Biochemist: The target is an L-PSP endoribonuclease family protein from Rhizoctonia solani: MRISRARLGTLCVPFRCATLLAHSTLMNWWAFQFPCRCFVMNENRIHLKRANLKRPNIFKPPRCLDNIYIHAMSSLQYSADKGQDEVRRQEFHYSQAVIIGDIVKCSGQGGWDQNNNIDPTNDKRQIDLAFDNVDRVLRNVGLRGWEDVYLVRSYHLDLPGTVEYVSEKFKQRIPGHCPLWTCVGVTVLGDPAMRVEIEVEAYRGKQ

The starting nanobody, numbered sequentially along its chain, is: QVQLQESGGGLVQAGGSLRLSCAASGNIDIDEATGWYRQAPGKEREFVAAIRGYSETFYADSVKGRFTISRDNAKNTVYLQMNSLKPEDTAVYYCASGQQRYWGQGTQVTVSS

Backbone model:
């Protein structure tokens, strides 16, 4: 049984999915639970074209009455994760990417090769593969790859020994801009063989 | 400076077993994983198995359940027990340590049908 199987990656999936939902809630970005109706609907308000609603004492147009502005909830599109990544959706019930307007958010990518094996003895190779895996996930949803990435979070078992190598990879893969970057040291990742994990957000709008 | 020496390769019939040894001369940081790799003719080198510390082990899916990696610290040696060998296991097997700074010379494993 592969140590690198997507089953072992499940330790990250539930945590990341829960963190993403909680993060969205705590970051005052809410289109999912309750305010998505109000905040997005303020942009898509149904005006009082039903002006037959007579409110004599309130002739001033409502500024954003909850009962008048109805906005249809949009469905999120998740990546179709075929081929190498299919096992993660099938065995661990998560997706590699989701499209939210002009933003693509990706699950963290580890250093798994095309057979989903992870070599625990070579941190630089895991980093190289993680960068390639980010490209693959982004291209699968129609983006160019790293040149569309604007935000990076990297997680390292050996942060001091690997952070400079990641920075050099940014220079190689993103020569046209400098993404936002947070890097942290961690004690464990979702698969015991993992030494690095790279999470990105990318922009799909007209460049 | 660390030198790695593989031994134990050879010719074996399918279904058979071999035990490879990787003996190290010099100081090995056991907190860095020591691993086995293999390269078949015309193919890229691929990860097979690794051990970190005394007993934390890792396996490629293609060998899991058939191969067992272990360490004898007194002998400064890492072993790869290969059972239920298949023709697809035919390759040169290399050991590596120190974030792959150190490699052995390789040992040939040939599995005949």
């Amino acid at each position: 049984m592969r140590i690198s199987r997507a089953r072992l990656g499940t330790l990250c999936v539930p945590f990341r999915c829960a963190t993403l939902l909680a993060h969205s809630t705590l970051m005052n970005w809410w289109a999912f639970q309750f305010p998505c109706r109000c905040f997005v609907m303020n942009e898509n308000r149904i005006h009082l074209k039903r002006a037959n609603l007579k409110r004599p004492n309130i002739f001033k147009p409502p500024r954003c009455l909850d009962n008048i502005y109805i906005h249809a909830m949009s469905s999120l599109q998740y990546s179709a994760d075929k081929g190498q990544d299919e096992v993660r959706r099938q065995e661990f019930h998560y997706s590699q990417a989701v499209i939210i307007g002009d933003i693509v958010k990706c699950s963290g990518q580890g250093g798994w090769d095309q057979n989903n094996n992870i070599d625990p003895t070579n941190d630089k190779r895991q980093i190289d593969l993680a960068f390639d895996n980010v490209d693959r996930v982004l291209r699968n949803v129609g983006l160019r790859g790293w040149e569309d990435v604007y935000l990076v979070r990297s997680y390292h078992l050996d942060l001091p020994g690997t952070v400079e190598y990641v920075s050099e990879k940014f220079k190689q893969r993103i020569p046209g801009h400098c993404p936002l970057w947070t890097c942290v040291g961690v004690t464990v990742l979702g698969d015991p063989a993992m030494r690095v994990e790279i999470e990105v957000e990318a922009y799909r709008g007209k460049q | 400076q660390v030198q790695l020496q593989e031994s134990g390769g050879g010719l074996v019939q399918a279904g058979g077993s071999l035990r490879l040894s990787c003996a190290a001369s010099g100081n090995i940081d056991i907190d860095e994983a020591t691993g086995w790799y293999r390269q078949a003719p015309g193919k890229e080198r691929e990860f097979v198995a690794a051990i970190r510390g005394y007993s934390e082990t890792f396996y490629a899916d293609s060998v899991k359940g058939r191969f067992t990696i272990s360490r004898d610290n007194a002998k400064n040696t890492v072993y790869l027990q290969m059972n239920s060998l298949k023709p697809e296991d035919t390759a040169v097997y290399y050991c590596a340590s120190g974030q792959q700074r150190y490699w052995g010379q390789g040992t040939q494993v040939t599995v005949s049908s």

Structural biologist: All structures and outcomes here are computed, with no affinity measurements behind them.

Biochemist: The first trial changes the binder's glutamine 100 to glycine, in CDR3. What does that remove?

Structural biologist: Gln100 hydrogen-bonds to target Asp119, Thr121 and Asn122 and lies against Asn122. The substitution is predicted to stabilize the complex, so this design becomes the template for what follows. Gly100 only grazes Thr121 and Asn122, while binder Ala33 gains contact with target Pro120. The lost bonds don't explain the improvement, though glycine may let the loop settle more comfortably.

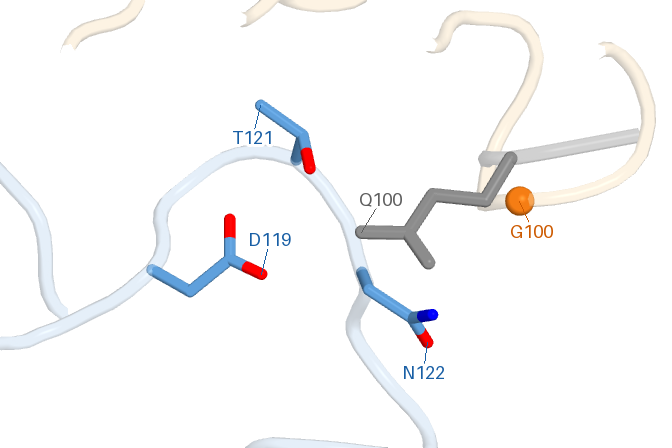
Glutamine 100 to glycine near target Asp119, Thr121 and Asn122, with the old side chain gray, the new orange and target residues blue. Each close-up shows one of several predicted models, with close polar atoms joined by dashes; the description keeps to bonds found in a majority of the models.

Biochemist: What about phenylalanine 58 to isoleucine together with glycine 100 to lysine?

Structural biologist: Phe58, in CDR2, rests on target Pro120, Pro192 and Ala193, while Gly100 makes only those glancing contacts. The pair ranks far lower, with no reliable binding arrangement. Losing the ring or crowding position 100 could each be responsible.

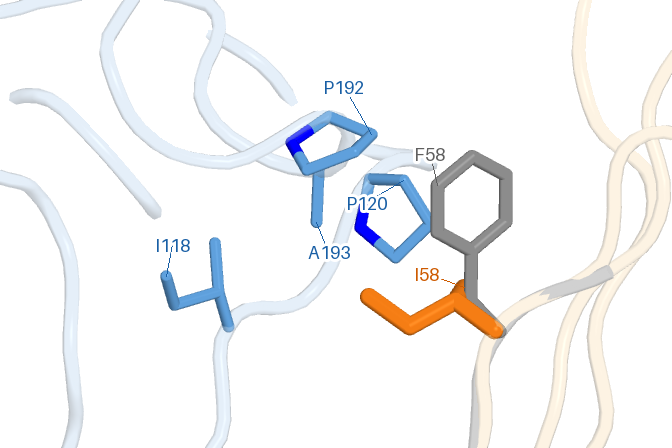
Phenylalanine 58 to isoleucine, overlaid on the template's pose, with target Ile118, Pro120, Pro192 and Ala193.

Biochemist: And alanine 33 to phenylalanine, in CDR1?

Structural biologist: The methyl group of Ala33 sits against target Pro120 and Thr121. Phenylalanine is predicted to destabilize the complex severely, leaving its geometry uncertain. A ring probably needs more room than this spot offers.

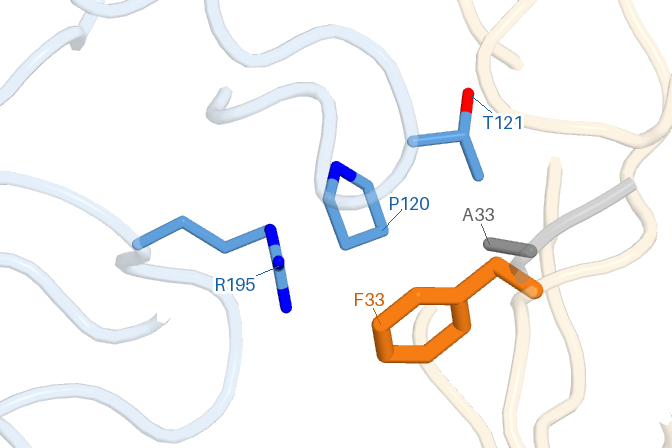
Alanine 33 to phenylalanine beside target Pro120, Thr121 and Arg195.

Biochemist: How does phenylalanine 58 to tyrosine fare?

Structural biologist: This adds a hydroxyl to the ring covering target Pro120, Pro192 and Ala193. The design ranks much lower and cannot be placed with confidence. The hydroxyl may crowd that nonpolar patch, or be buried without a hydrogen-bond partner.

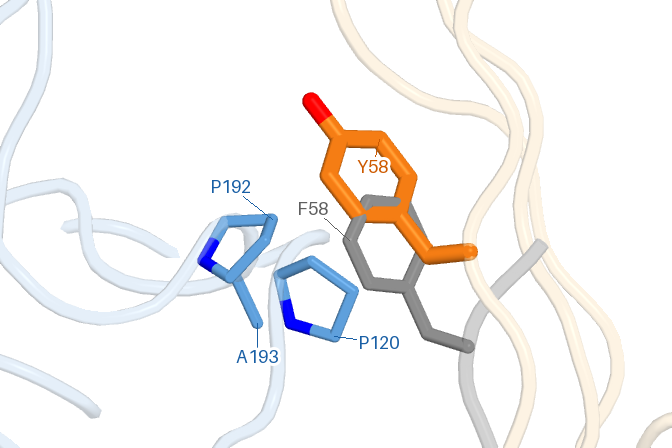
Phenylalanine 58 to tyrosine with target Pro120, Pro192 and Ala193.

Biochemist: What happens with glycine 35 to aspartate?

Structural biologist: Gly35, in CDR1, just brushes target Thr121. Aspartate ranks far below the template, and no dependable pose emerges. It would bring both bulk and negative charge near target Asp119, and either could be costly.

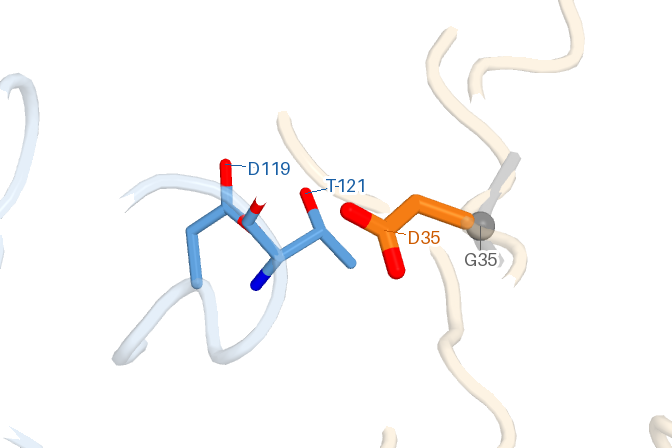
Glycine 35 to aspartate, overlaid on the template's pose, with target Asp119 and Thr121.

Biochemist: Next is alanine 50 to glycine, in CDR2.

Structural biologist: Ala50 presses against target Pro120. Removing its methyl is predicted to destabilize the complex greatly, and the pose becomes unreliable. That small group probably completes the nonpolar seat for the proline, and glycine may also loosen the binder's strand.

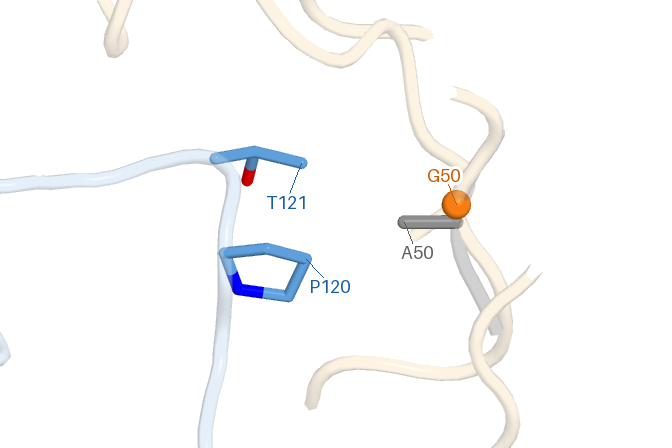
Alanine 50 to glycine near target Pro120 and Thr121.

Biochemist: What does glycine 35 to tyrosine do?

Structural biologist: It puts a large ring where glycine scarcely reaches target Thr121. The variant ranks far lower, without a credible docked structure. Tyrosine is neutral, so size alone may be enough to keep the target loop from seating.

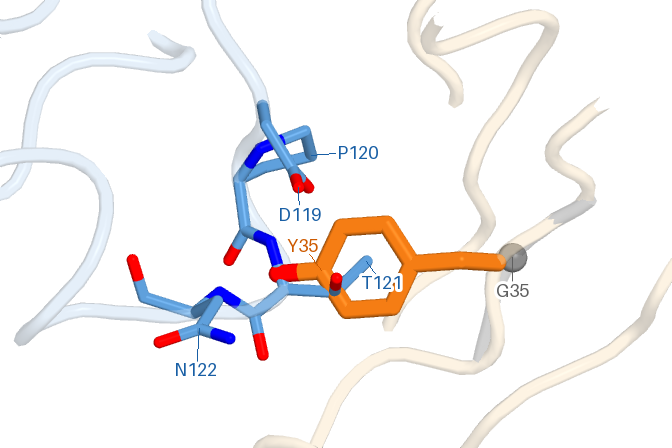
Glycine 35 to tyrosine, overlaid on the template's pose, with target Asp119, Pro120, Thr121 and Asn122.

Biochemist: And glycine 35 to asparagine combined with phenylalanine 58 to methionine?

Structural biologist: The glycine skims target Thr121, and the ring lies over target Pro120, Pro192 and Ala193. Together the substitutions are predicted to destabilize the complex sharply, with no trustworthy pose. Asparagine might crowd the loop, or methionine might cover the patch poorly; this trial cannot separate them.

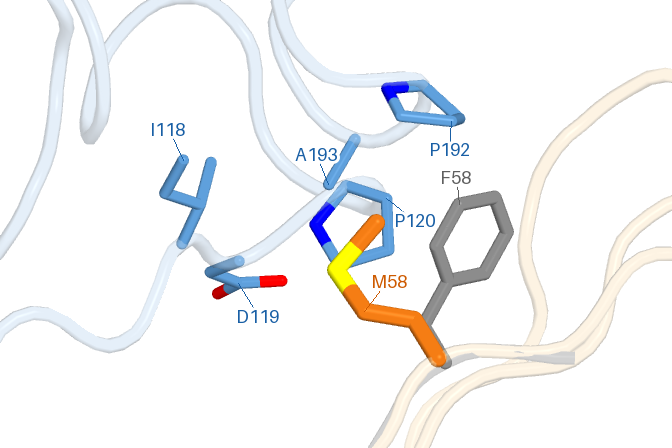
Phenylalanine 58 to methionine, overlaid on the template's pose, with target Ile118, Asp119, Pro120, Pro192 and Ala193.

Biochemist: What about arginine 52 to lysine?

Structural biologist: Arg52, in CDR2, hydrogen-bonds to the backbone of target Pro192 and sits near the like charge of target Arg195. Lysine ranks much lower, and its placement is uncertain. It keeps the potentially repulsive charge but lacks arginine's reach and flat guanidinium group, which may be what suits this surface.

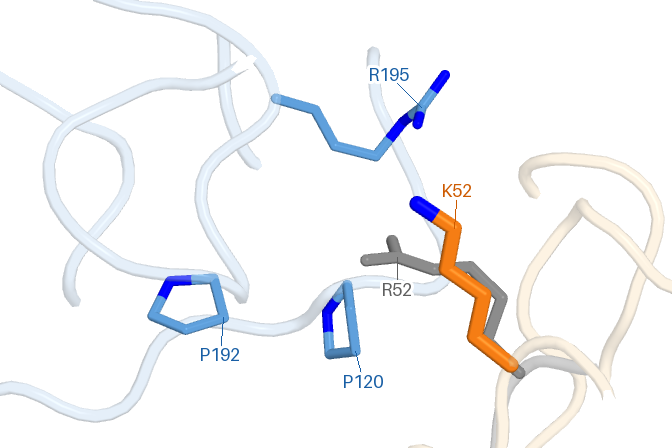
Arginine 52 to lysine with target Pro120, Pro192 and Arg195.

Biochemist: How about phenylalanine 58 to methionine by itself?

Structural biologist: Only the ring against target Pro120, Pro192 and Ala193 changes. A large drop in rank follows, again without a settled pose. Hydrophobicity alone seems insufficient, perhaps because a flexible chain cannot match a flat face against prolines. This substitution could account for the previous pair's result, so Asn35 remains unjudged.

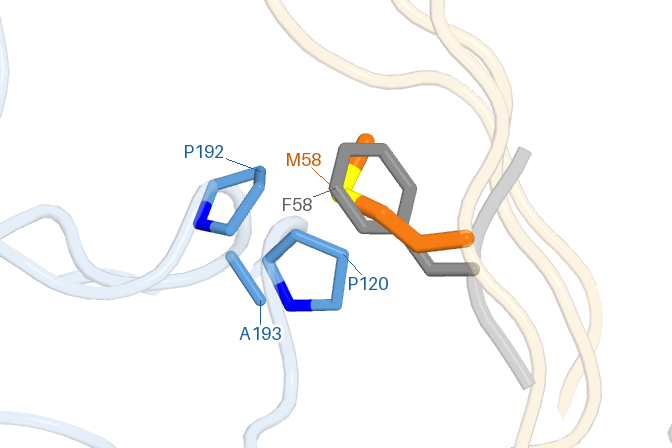
Phenylalanine 58 to methionine beside target Pro120, Pro192 and Ala193.

Biochemist: And phenylalanine 58 to serine?

Structural biologist: That swaps the ring on the same target patch for a short polar group. It is predicted to destabilize the complex heavily, and no convincing arrangement appears. Serine presumably leaves the prolines uncovered.

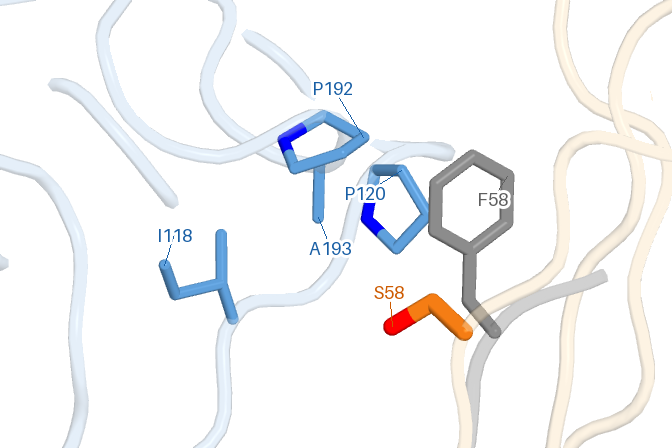
Phenylalanine 58 to serine with target Ile118, Pro120, Pro192 and Ala193.

Biochemist: What comes of glycine 35 to serine?

Structural biologist: The glycine has only its faint contact with target Thr121. Serine ranks far higher, and this design becomes the template. Ser35 both nestles against Thr121 and hydrogen-bonds to it, apparently filling a gap too small for aspartate or tyrosine.

The surrounding contacts shift too. Binder Tyr37 trades its hydrogen bond to target Thr121 for bonding and packing with target Arg125, and binder Glu46 gains a hydrogen bond to target Asn115. Binder Ala33 loses contact with target Pro120, and binder Gln99 loses its hydrogen bond to target Asp123. The benefit may therefore extend beyond the serine's own contacts.

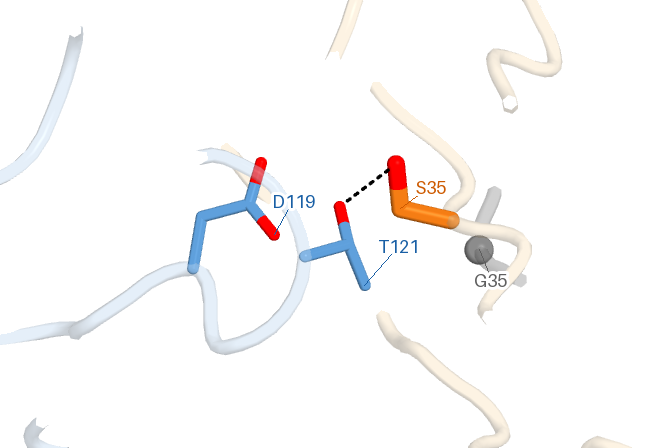
Glycine 35 to serine near target Asp119 and Thr121.

Biochemist: What about alanine 33 to glycine along with serine 35 to alanine?

Structural biologist: Both residues lie against target Thr121, and the serine supplies that hydrogen bond. The pair is predicted to stabilize the complex further and is carried forward as the template. Gly33 now just brushes Thr121, Ala35 lightly touches target Asp119 and Thr121, and binder Arg52 gains packing against target Pro120. Trimming may let the target loop sit better, though neither substitution can be credited alone. The serine's hydrogen bond appears dispensable in this combination.

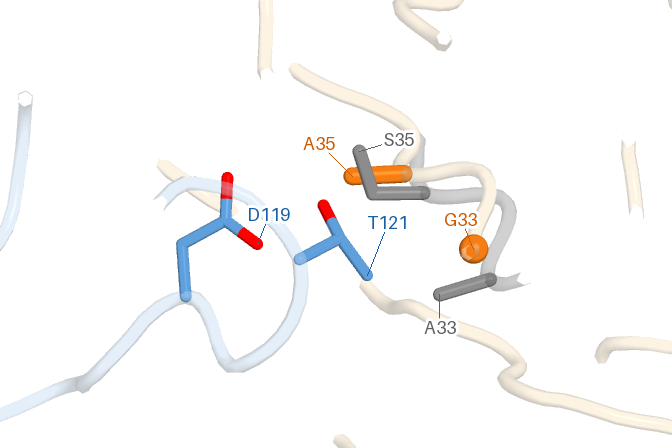
Serine 35 to alanine and alanine 33 to glycine, with target Asp119 and Thr121.

Biochemist: And phenylalanine 58 to aspartate with glutamine 99 to glycine?

Structural biologist: Phe58 still covers target Pro120, Pro192 and Ala193. In this template, Gln99 of CDR3 hydrogen-bonds to the backbone of target Thr121 and Asp123 and rests against Asn122 and Asp123. The combination ranks far lower, with no reliable pose. A charge on the nonpolar patch is a plausible cause, given the other results at position 58, but losing the glutamine may contribute.

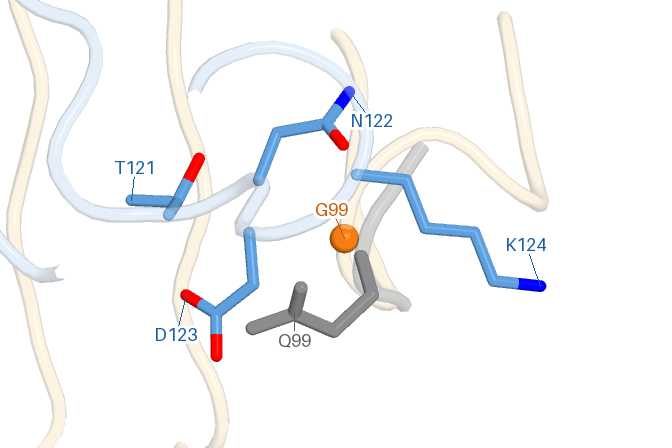
Glutamine 99 to glycine, overlaid on the template's pose, with target Thr121, Asn122, Asp123 and Lys124.

Biochemist: What does glutamine 99 to asparagine do?

Structural biologist: It shortens the side chain spanning target Thr121, Asn122 and Asp123. The rank is essentially unchanged, and the template keeps Gln99. Asn99 retains the backbone hydrogen bond and packing at Asp123 but gives up the other contacts, suggesting that those add little.

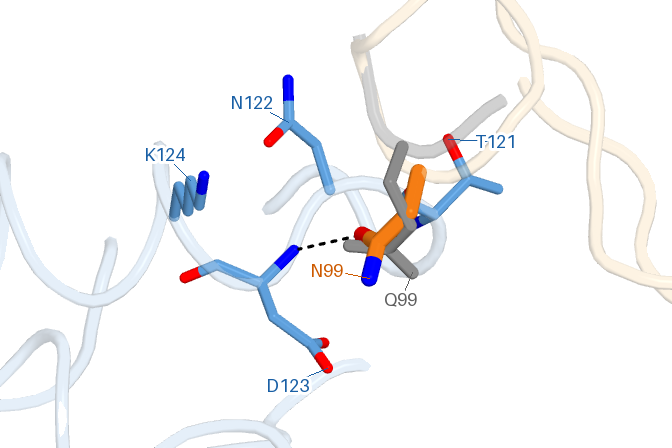
Glutamine 99 to asparagine with target Thr121, Asn122, Asp123 and Lys124.

Biochemist: Which design comes out best overall?

Structural biologist: The one carrying alanine 33 to glycine, glycine 35 to alanine and glutamine 100 to glycine. It ranks far higher than the start, with a confidently predicted interface. Its sequence is: QVQLQESGGGLVQAGGSLRLSCAASGNIDIDEGTAWYRQAPGKEREFVAAIRGYSETFYADSVKGRFTISRDNAKNTVYLQMNSLKPEDTAVYYCASGQGRYWGQGTQVTVSS

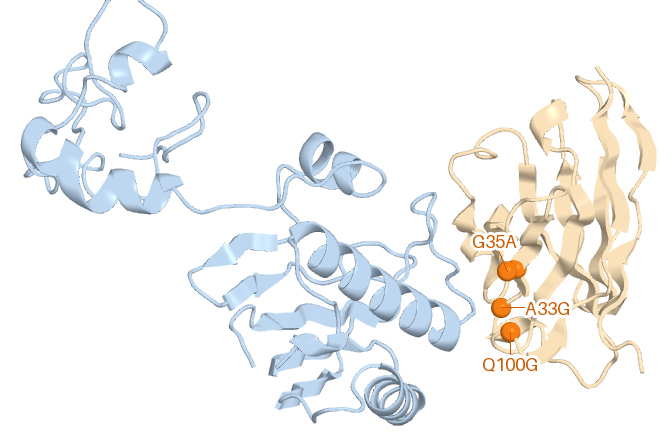
The final complex, with the target pale blue, the binder pale orange and side chains that differ from the start as orange spheres.

Biochemist: So what does this target want from a binder?

Structural biologist: The predictions favor a close nonpolar fit around target Pro120, provided by binder Phe47, Ala50, Arg52 and Phe58, with Phe58 also covering target Pro192 and Ala193. They favor keeping phenylalanine at 58, alanine at 50 and arginine at 52, since even conservative substitutions there rank far lower.

Facing target Thr121, small residues do best: glycine or alanine at 33, alanine or serine at 35, and glycine at 100. Either glutamine or asparagine at 99 can bond to the backbone of target Asp123. The framework adds hydrogen bonds from binder Tyr37 to target Asp119 and Arg125, from Glu46 to target Asn115, and from the Asp61 backbone to target Asn117, although no trial tests these positions or Phe47.

The predictions argue against large rings at 33 or 35, aspartate at 35, and polar or flexible replacements at 58. They favor giving the target loop a snug, uncrowded seat over collecting as many hydrogen bonds as possible.